Engineer: The surface our nanobody covers is a mostly helical patch on a PH domain-containing protein, with hydrophobic side chains among charged ones.

The target is: MRLETYFEHDSDDQILQKRSHDELKLWLQQINYNVEESDRLAKISSNVLKDRALRDAFLEMITYMQDVLKELKAYEKSMPNYKECDHLECDMFYINKHQSIGHKYLNTIKGYQKIKDTFYSQFLH

The starting nanobody is: QLQLVESGGGLVQAGGSMRLSCAASRNILFYVMGWHRQAPGKQRELVAKIKDKKPDYADSVKGRFTISRDNTKNTVYLQMNSLKVEDTAVYYCAAESLFAPRTYWGQGTQVTVSS

In silico complex, binder last:
Amino acid sequence: MRLETYFEHDSDDQILQKRSHDELKLWLQQINYNVEESDRLAKISSNVLKDRALRDAFLEMITYMQDVLKELKAYEKSMPNYKECDHLECDMFYINKHQSIGHKYLNTIKGYQKIKDTFYSQFLH
Amino acid sequence: QLQLVESGGGLVQAGGSMRLSCAASRNILFYVMGWHRQAPGKQRELVAKIKDKKPDYADSVKGRFTISRDNTKNTVYLQMNSLKVEDTAVYYCAAESLFAPRTYWGQGTQVTVSS
């Protein structure tokens, strides 16, 4: 049985959960912006560059990033369940899940950077 | 979203040749295109892939198979020469996006090499 004490600073678990949630909010903001930017770059690719292949690549990237957003939002919904972790195996599951989702986020950003580099290259020739 | 349709499979005698085609529903410029195969009771394996104009082959088919692509026709080909009974499998076309970690697959075409 745990005794509640109100004289303490945030526990290590509470600090980690807050940091994880703040980081997740930043990831959500970045992916949302990238989706909106991709839509604009798809239109420029089509209307200005007359490049349907690049337009289609941006549209495919939007679909993929929207799937990533769904995954991030599902993870966000699951975070209150982690506040009730009371043993090491539960804590390790949460840490591993955050790292796994973080790797997917980073890979998404890397792929998006590649397609933007391809877009910019149309102006350097 | 990207759809791939294979054609050209069938029955051929050992030592013979066959050409497979894979038609894509959209531009394939930003994809690594490839062929995989799956023999009965075995796991699907890479046969050949082509990134831009650089092909790469499984050791078991080097010198016998040639992959090529025609971006203007959105089509990828596999020329198979000196066929062996061991080449009998369902052959699948694959497209791997350069940007998103996604792979698209065709339905497959049967290749049967008789002795």
């Amino acid at each position: 049985m745990r005794l509640e004490t109100y004289f303490e600073h945030d526990s290590d678990d509470q600090i980690l959960q807050k940091r994880s949630h703040d980081e997740l909010k930043l990831w959500l903001q970045q992916i949302n912006y990238n989706v909106e930017e991709s839509d604009r770059l798809a239109k420029i690719s089509s209307n200005v560059l007359k490049d349907r292949a690049l337009r289609d690549a941006f549209l495919e990237m939007i679909t993929y990033m929207q799937d990533v957003l769904k995954e991030l939002k599902a993870y966000e919904k699951s975070m209150p369940n982690y506040k009730e972790c009371d043993h090491l195996e539960c804590d390790m599951f949460y840490i591993n899940k955050h790292q796994s989702i973080g790797h997917k986020y980073l890979n998404t950003i890397k792929g998006y950077q590649k397609i933007k580099d391809t877009f910019y290259s149309q102006f350097l020739h | 979203q990207l759809q791939l349709v294979e054609s050209g499979g069938g029955l051929v005698q050992a030592g013979g040749s066959m050409r497979l085609s894979c038609a894509a529903s959209r531009n394939i410029l930003f994809y690594v295109m490839g062929w995989h195969r799956q023999a009965p009771g075995k796991q699907r394996e890479l046969v050949a892939k082509i990134k831009d104009k650089k092909p790469d082959y499984a050791d078991s088919v080097k010198g016998r198979f040639t992959i090529s692509r025609d971006n203007t026709k959105n089509t990828v080909y596999l020329q198979m020469n000196s066929l062996k009974v061991e080449d009998t499998a369902v052959y699948y076309c694959a497209a791997e996006s350069l940007f998103a970690p996604r792979t698209y697959w065709g339905q497959g075409t049967q290749v049967t090499v008789s002795s």

How do they meet?

Analyst: Every structure here, and every gain, loss or lack of change, is computed rather than measured. In the binder's CDR1 loop, Phe30 rests against target Ala53, Leu54 and Thr118. In CDR3, Phe99 contacts target Ala57, Lys114, Ile115 and Thr118, while residues 100 to 102 cover target Tyr64. Binder Tyr31 and Tyr104 hydrogen-bond to target Glu60.

Engineer: Each step mutates the best design so far, the parent sequence, and is compared with it. What does F30R+S97E do?

Analyst: It is predicted to be very damaging, and no reliable binding pose emerges. Arginine replaces Phe30's hydrophobic ring, and glutamate replaces a serine that grazes target Glu60. Lost packing or charge repulsion could be responsible.

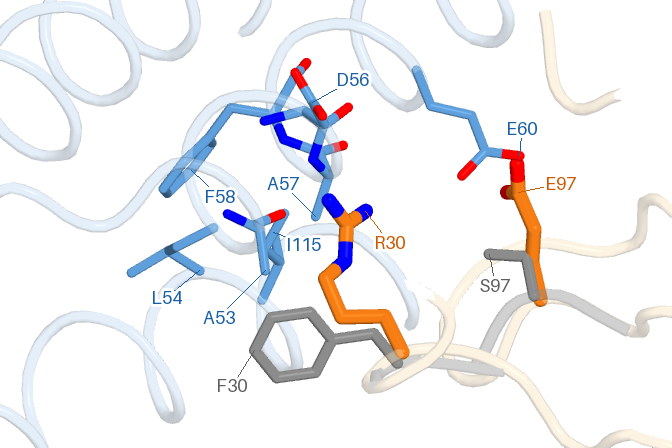
F30R+S97E is overlaid on the parent's pose near target Ala53, Leu54 and Glu60, with old side chains gray, new ones orange and target residues blue. Here and below, any dashes link polar atoms that lie close in one sampled model; only those that persist from model to model count as bonds in the text.

Engineer: What about F99D+P101L?

Analyst: This is a much poorer predicted binder, with no dependable placement. Aspartate brings charge to Phe99's largely nonpolar site, and leucine replaces the proline lying against target Tyr64. Their effects cannot be separated.

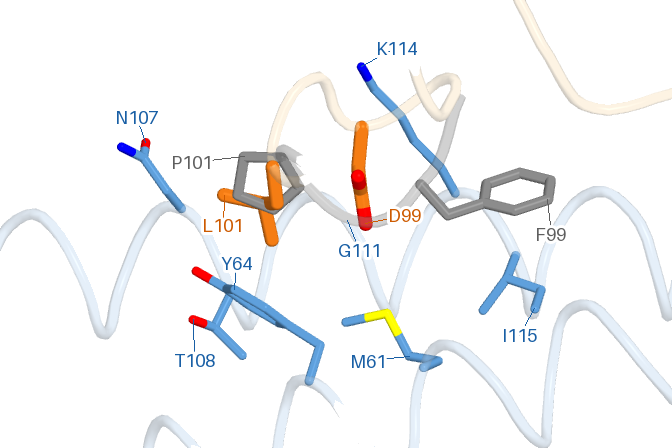
F99D+P101L is overlaid on the parent's pose near target Tyr64, Lys114 and Ile115.

Engineer: And Y104R?

Analyst: The mutation is predicted to be severely damaging. Tyr104 lies against target Glu60 and hydrogen-bonds to it. Arginine could in principle pair with that acid, but this variant has no convincing pose.

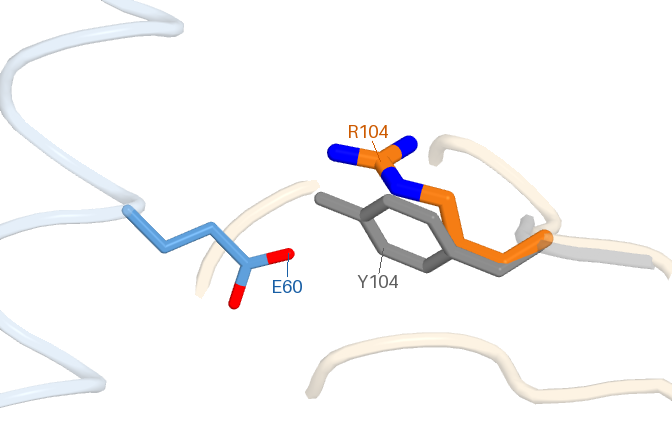
Y104R is overlaid on the parent's pose beside target Glu60.

Engineer: How does F30Y+F99Y fare?

Analyst: It is predicted to be advantageous and becomes the parent sequence. Both rings keep most of their packing, while Tyr30 gains a hydrogen bond to target Asp51 and Tyr99 to target Thr118. Either added hydroxyl, or both, may help.

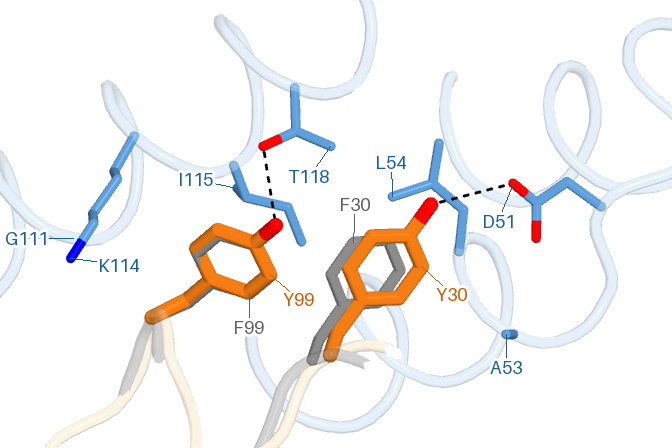
F30Y+F99Y is shown with target Asp51, Ala53, Lys114 and Thr118.

Engineer: What happens with Y30I?

Analyst: It gives a poorer predicted binder. Ile30 touches target Ala53, Asp56 and Ala57, but gives up Leu54, Thr118 and the bond to Asp51. Binder Tyr104 also loses its packing against target Glu60. The shorter, branched side chain probably cannot span the ring's site.

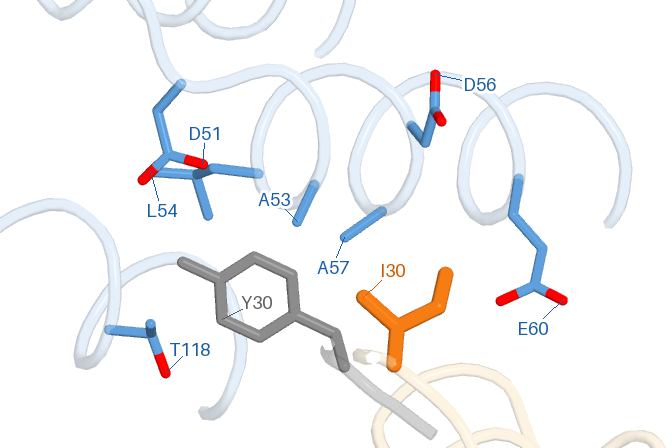
Y30I is shown with target Asp51, Ala53, Leu54, Asp56 and Ala57.

Engineer: And L29K+Y99F?

Analyst: This pair makes a better predicted binder, and both mutations carry forward. Leu29's contact with target Ala53 gives way to a salt bridge from Lys29 to target Asp51. Phe99 packs against target Thr118 instead of hydrogen-bonding to it. The charge pair may explain the gain, but it is not tested alone.

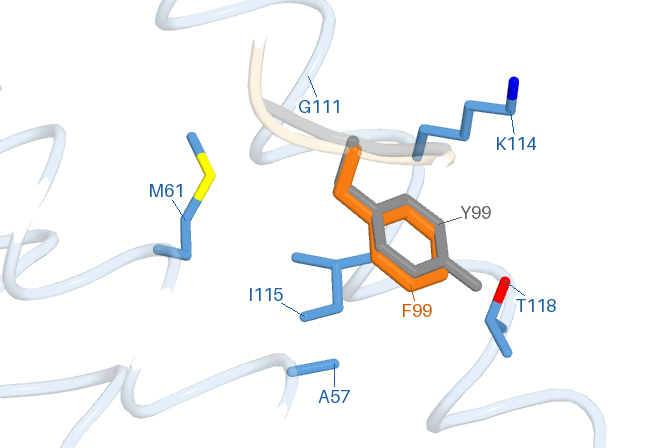
Y99F is shown with target Ala57, Lys114, Ile115 and Thr118.

Engineer: What does L98F+F99V do?

Analyst: It is predicted to be highly damaging, leaving the pose uncertain. Leu98 only brushes target Lys114, whereas Phe99 is well packed. Valine may be too small to replace that ring, though added bulk at 98 could also interfere.

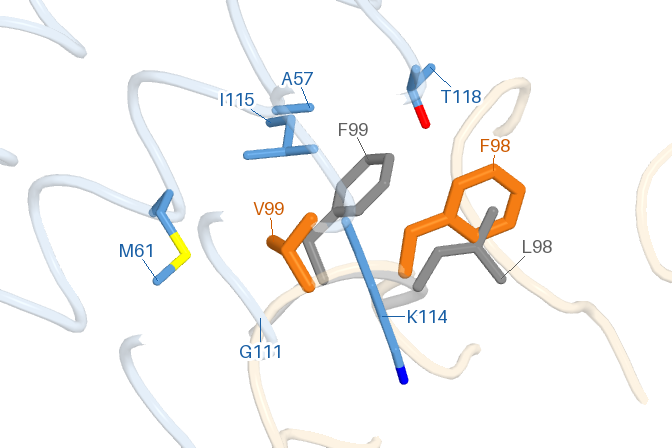
L98F+F99V is shown with target Ala57, Lys114 and Ile115.

Engineer: How about Y31F?

Analyst: The result is a poorer predicted binder. Without its hydroxyl, the ring loses the hydrogen bond to target Glu60 and hardly reaches that residue, suggesting that the polar tip matters.

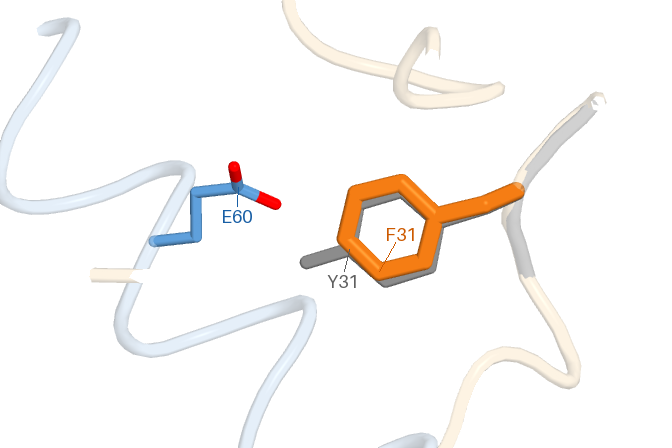
Y31F is shown beside target Glu60.

Engineer: What comes of S97T+Y104R?

Analyst: It is predicted to be tolerated, about level with the parent sequence, which stays. Ser97 hydrogen-bonds to target Glu60 in this parent, while Thr97 simply rests against it. Arg104 replaces tyrosine's contacts with a salt bridge to Glu60 and a hydrogen bond to target Thr63.

Elsewhere, binder Arg102 also pairs with Glu60, and binder Arg26 and Tyr30 gain packing on target Asp56 and Ala57, respectively. Against that, binder Lys29 and Tyr30 lose their bonds to Asp51, and Tyr31 its bond to Glu60, so gains and losses may cancel. The contrast with Y104R alone could reflect Thr97 or the changed parent.

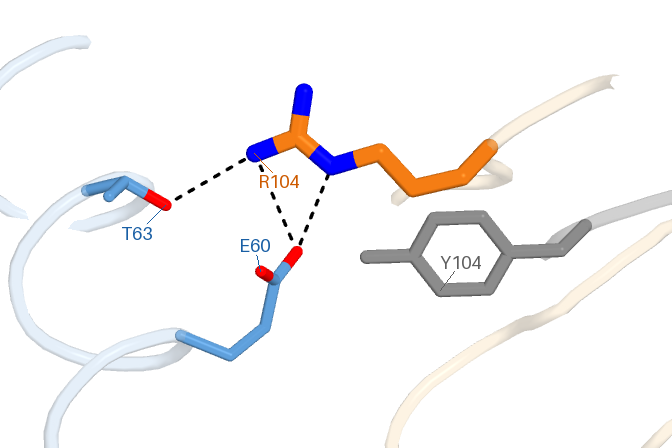
Y104R is shown with target Glu60 and Thr63.

Engineer: And Y31D?

Analyst: That is predicted to be very damaging. A hydrogen-bond donor to target Glu60 becomes a nearby negative charge, which probably repels it. Binder Ser97 loses its bond to Glu60 too.

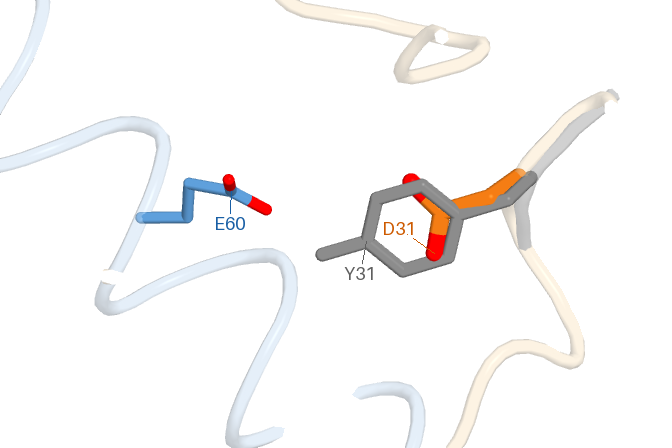
Y31D is shown beside target Glu60.

Engineer: What about F99N?

Analyst: It yields a far poorer predicted binder that cannot be placed reliably. Small, polar asparagine presumably cannot reproduce the ring's packing against target Ala57, Lys114, Ile115 and Thr118.

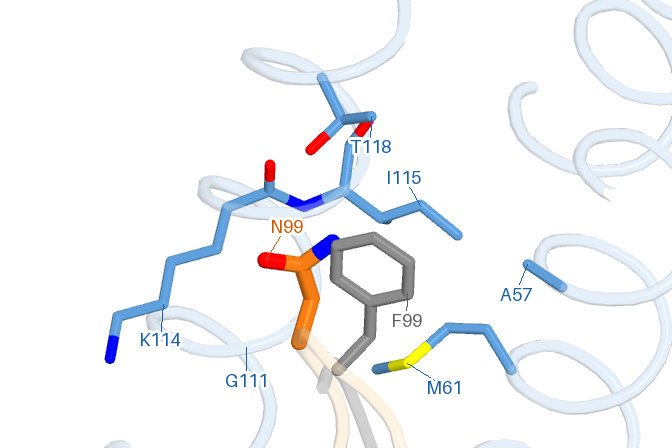
F99N is shown with target Ala57, Lys114, Ile115 and Thr118.

Engineer: How does Y104H compare?

Analyst: It is predicted to be tolerated, with essentially no change, and is not carried forward. Histidine keeps the hydrogen bond to target Glu60, which may be enough here, although tyrosine's packing and binder Ser97's bond to Glu60 disappear.

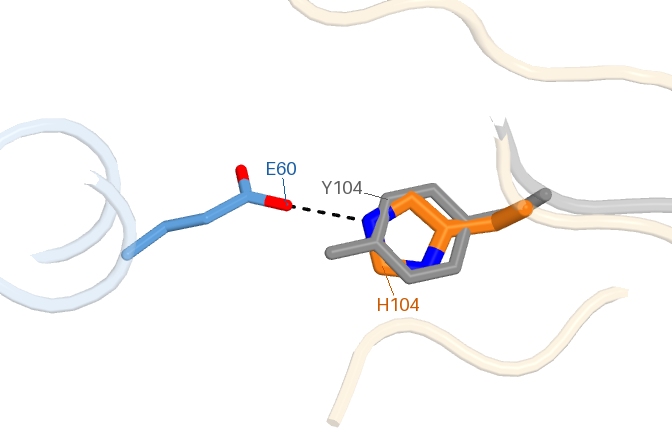
Y104H is shown beside target Glu60.

Engineer: And Y30E+P101I?

Analyst: Together they are predicted to be severely damaging, with no trustworthy pose. Glutamate removes Tyr30's ring and could repel target Asp51. Isoleucine replaces the proline against target Tyr64 and might reshape CDR3. Either could be the cause.

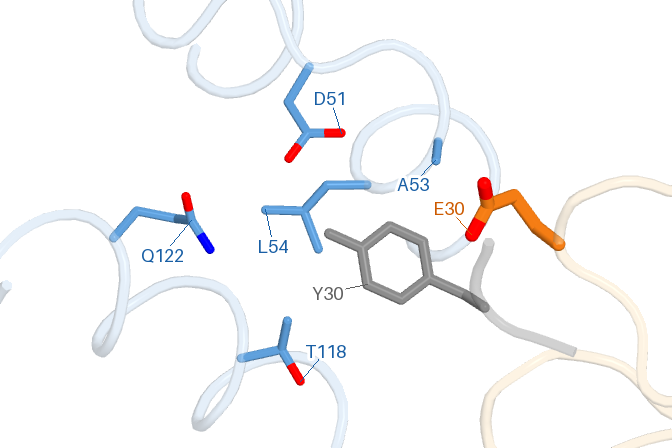
Y30E is shown with target Asp51, Ala53, Leu54 and Thr118.

Engineer: What does F99M do?

Analyst: A much poorer predicted binder results, again without a settled pose. Methionine is hydrophobic but flexible, so the site beside target Lys114 and Ile115 seems to need a flat, rigid ring.

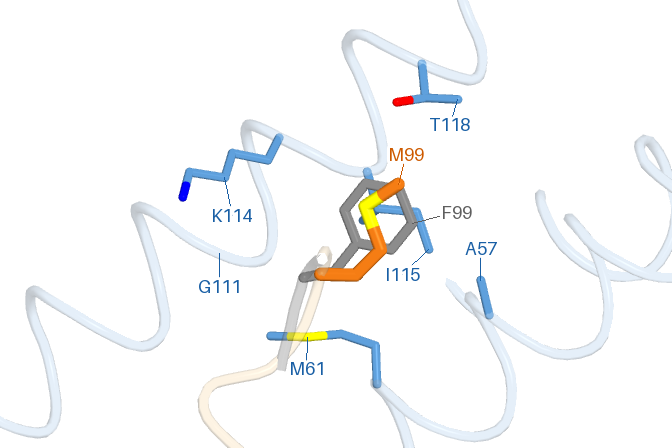
F99M is shown with target Ala57, Met61, Lys114 and Ile115.

Engineer: How about Y30R+P101G?

Analyst: This step is predicted to be highly damaging, and the pose is unresolved. Arginine may fit poorly where Tyr30 covers target Ala53 and Leu54, and glycine may loosen the loop over target Tyr64. Neither effect is isolated.

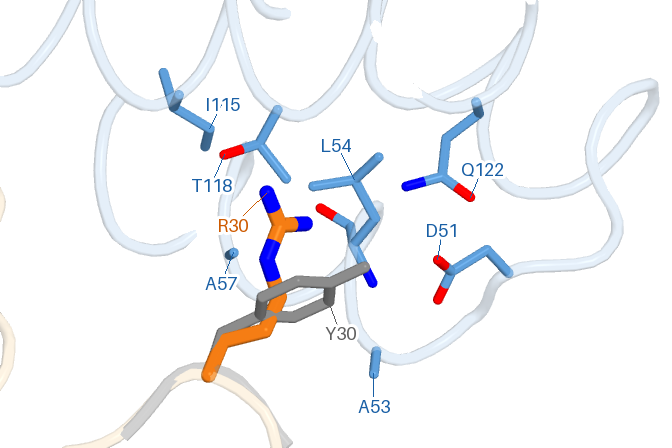
Y30R is overlaid on the parent's pose near target Asp51, Ala53 and Leu54.

Engineer: And S97R?

Analyst: It makes a far poorer predicted binder. Serine's hydrogen bond to target Glu60 goes, and no reliable pose forms despite arginine's complementary charge. The contacts do not explain why.

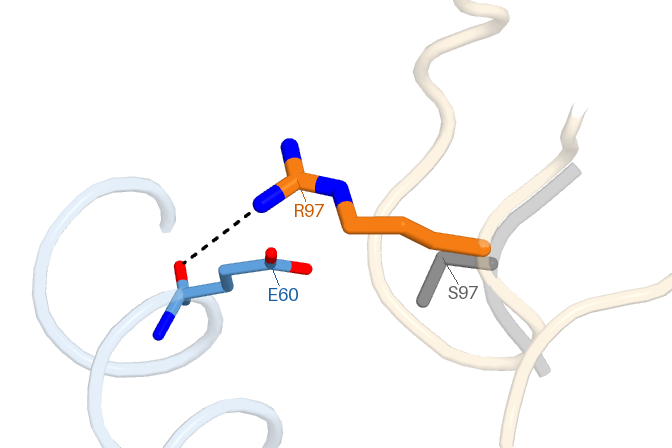
S97R is shown beside target Glu60.

Engineer: What about S97F?

Analyst: It is predicted to be advantageous and joins the parent sequence. Phe97 trades the hydrogen bond for packing against target Ala57, Glu60 and Met61. Binder Tyr30 gains contact with Ala57, and binder Ala100 with Met61. Meanwhile, binder Lys29 and Tyr30 lose their bonds to target Asp51, and Phe99 leaves Ala57. The added hydrophobic contact apparently outweighs those losses.

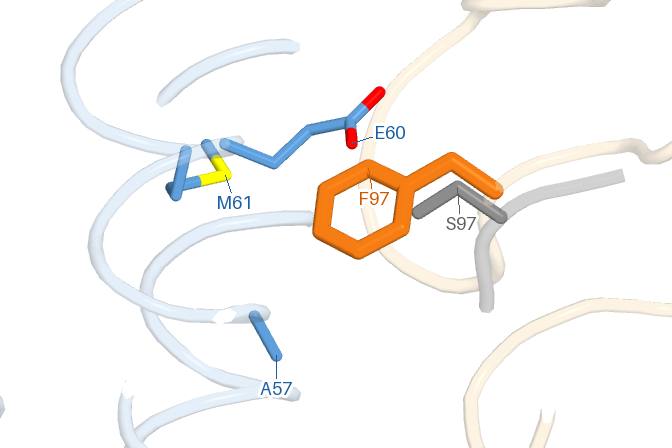
S97F is shown with target Ala57, Glu60 and Met61.

Engineer: Which design is best overall?

Analyst: The one carrying L29K+F30Y+S97F, a far better predicted binder than the start, with a confidently modelled interface.

Its sequence is: QLQLVESGGGLVQAGGSMRLSCAASRNIKYYVMGWHRQAPGKQRELVAKIKDKKPDYADSVKGRFTISRDNTKNTVYLQMNSLKVEDTAVYYCAAEFLFAPRTYWGQGTQVTVSS

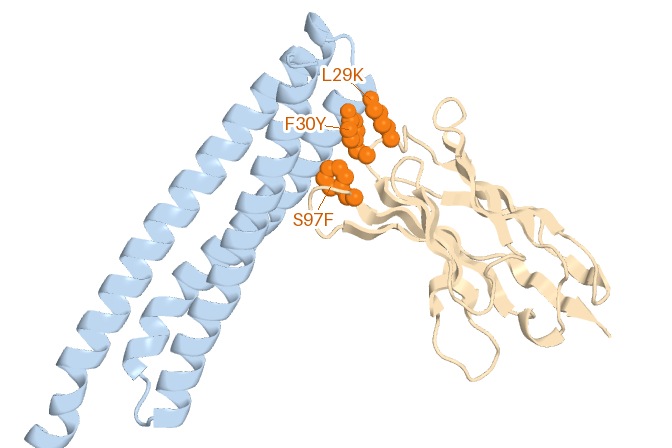
The final complex shows the target in pale blue and the binder in pale orange, with side chains that differ from the start as orange spheres.

Engineer: What does this target want from a binder?

Analyst: The predictions favor aromatic rings across its helical surface: binder Tyr30 on target Ala53, Leu54, Ala57 and Thr118, Phe97 on target Ala57, Glu60 and Met61, and Phe99 on target Lys114 and Ile115. Tyrosine also appears to suit 99. Binder Ala100, Pro101 and Arg102 cover target Tyr64, with Arg102 pairing with target Asp67, though none is tested alone. Lys29 is retained, but its salt bridge is absent from the best design.

Near target Glu60, the predictions favor a hydrogen-bonding ring at binder position 104, either tyrosine or histidine. They also prefer tyrosine at 31, although it is not among the final contacts. They argue against an acid at 31, arginine at 97 and nonaromatic residues at 30 or 99, and they accept arginine at 104 only alongside other changes.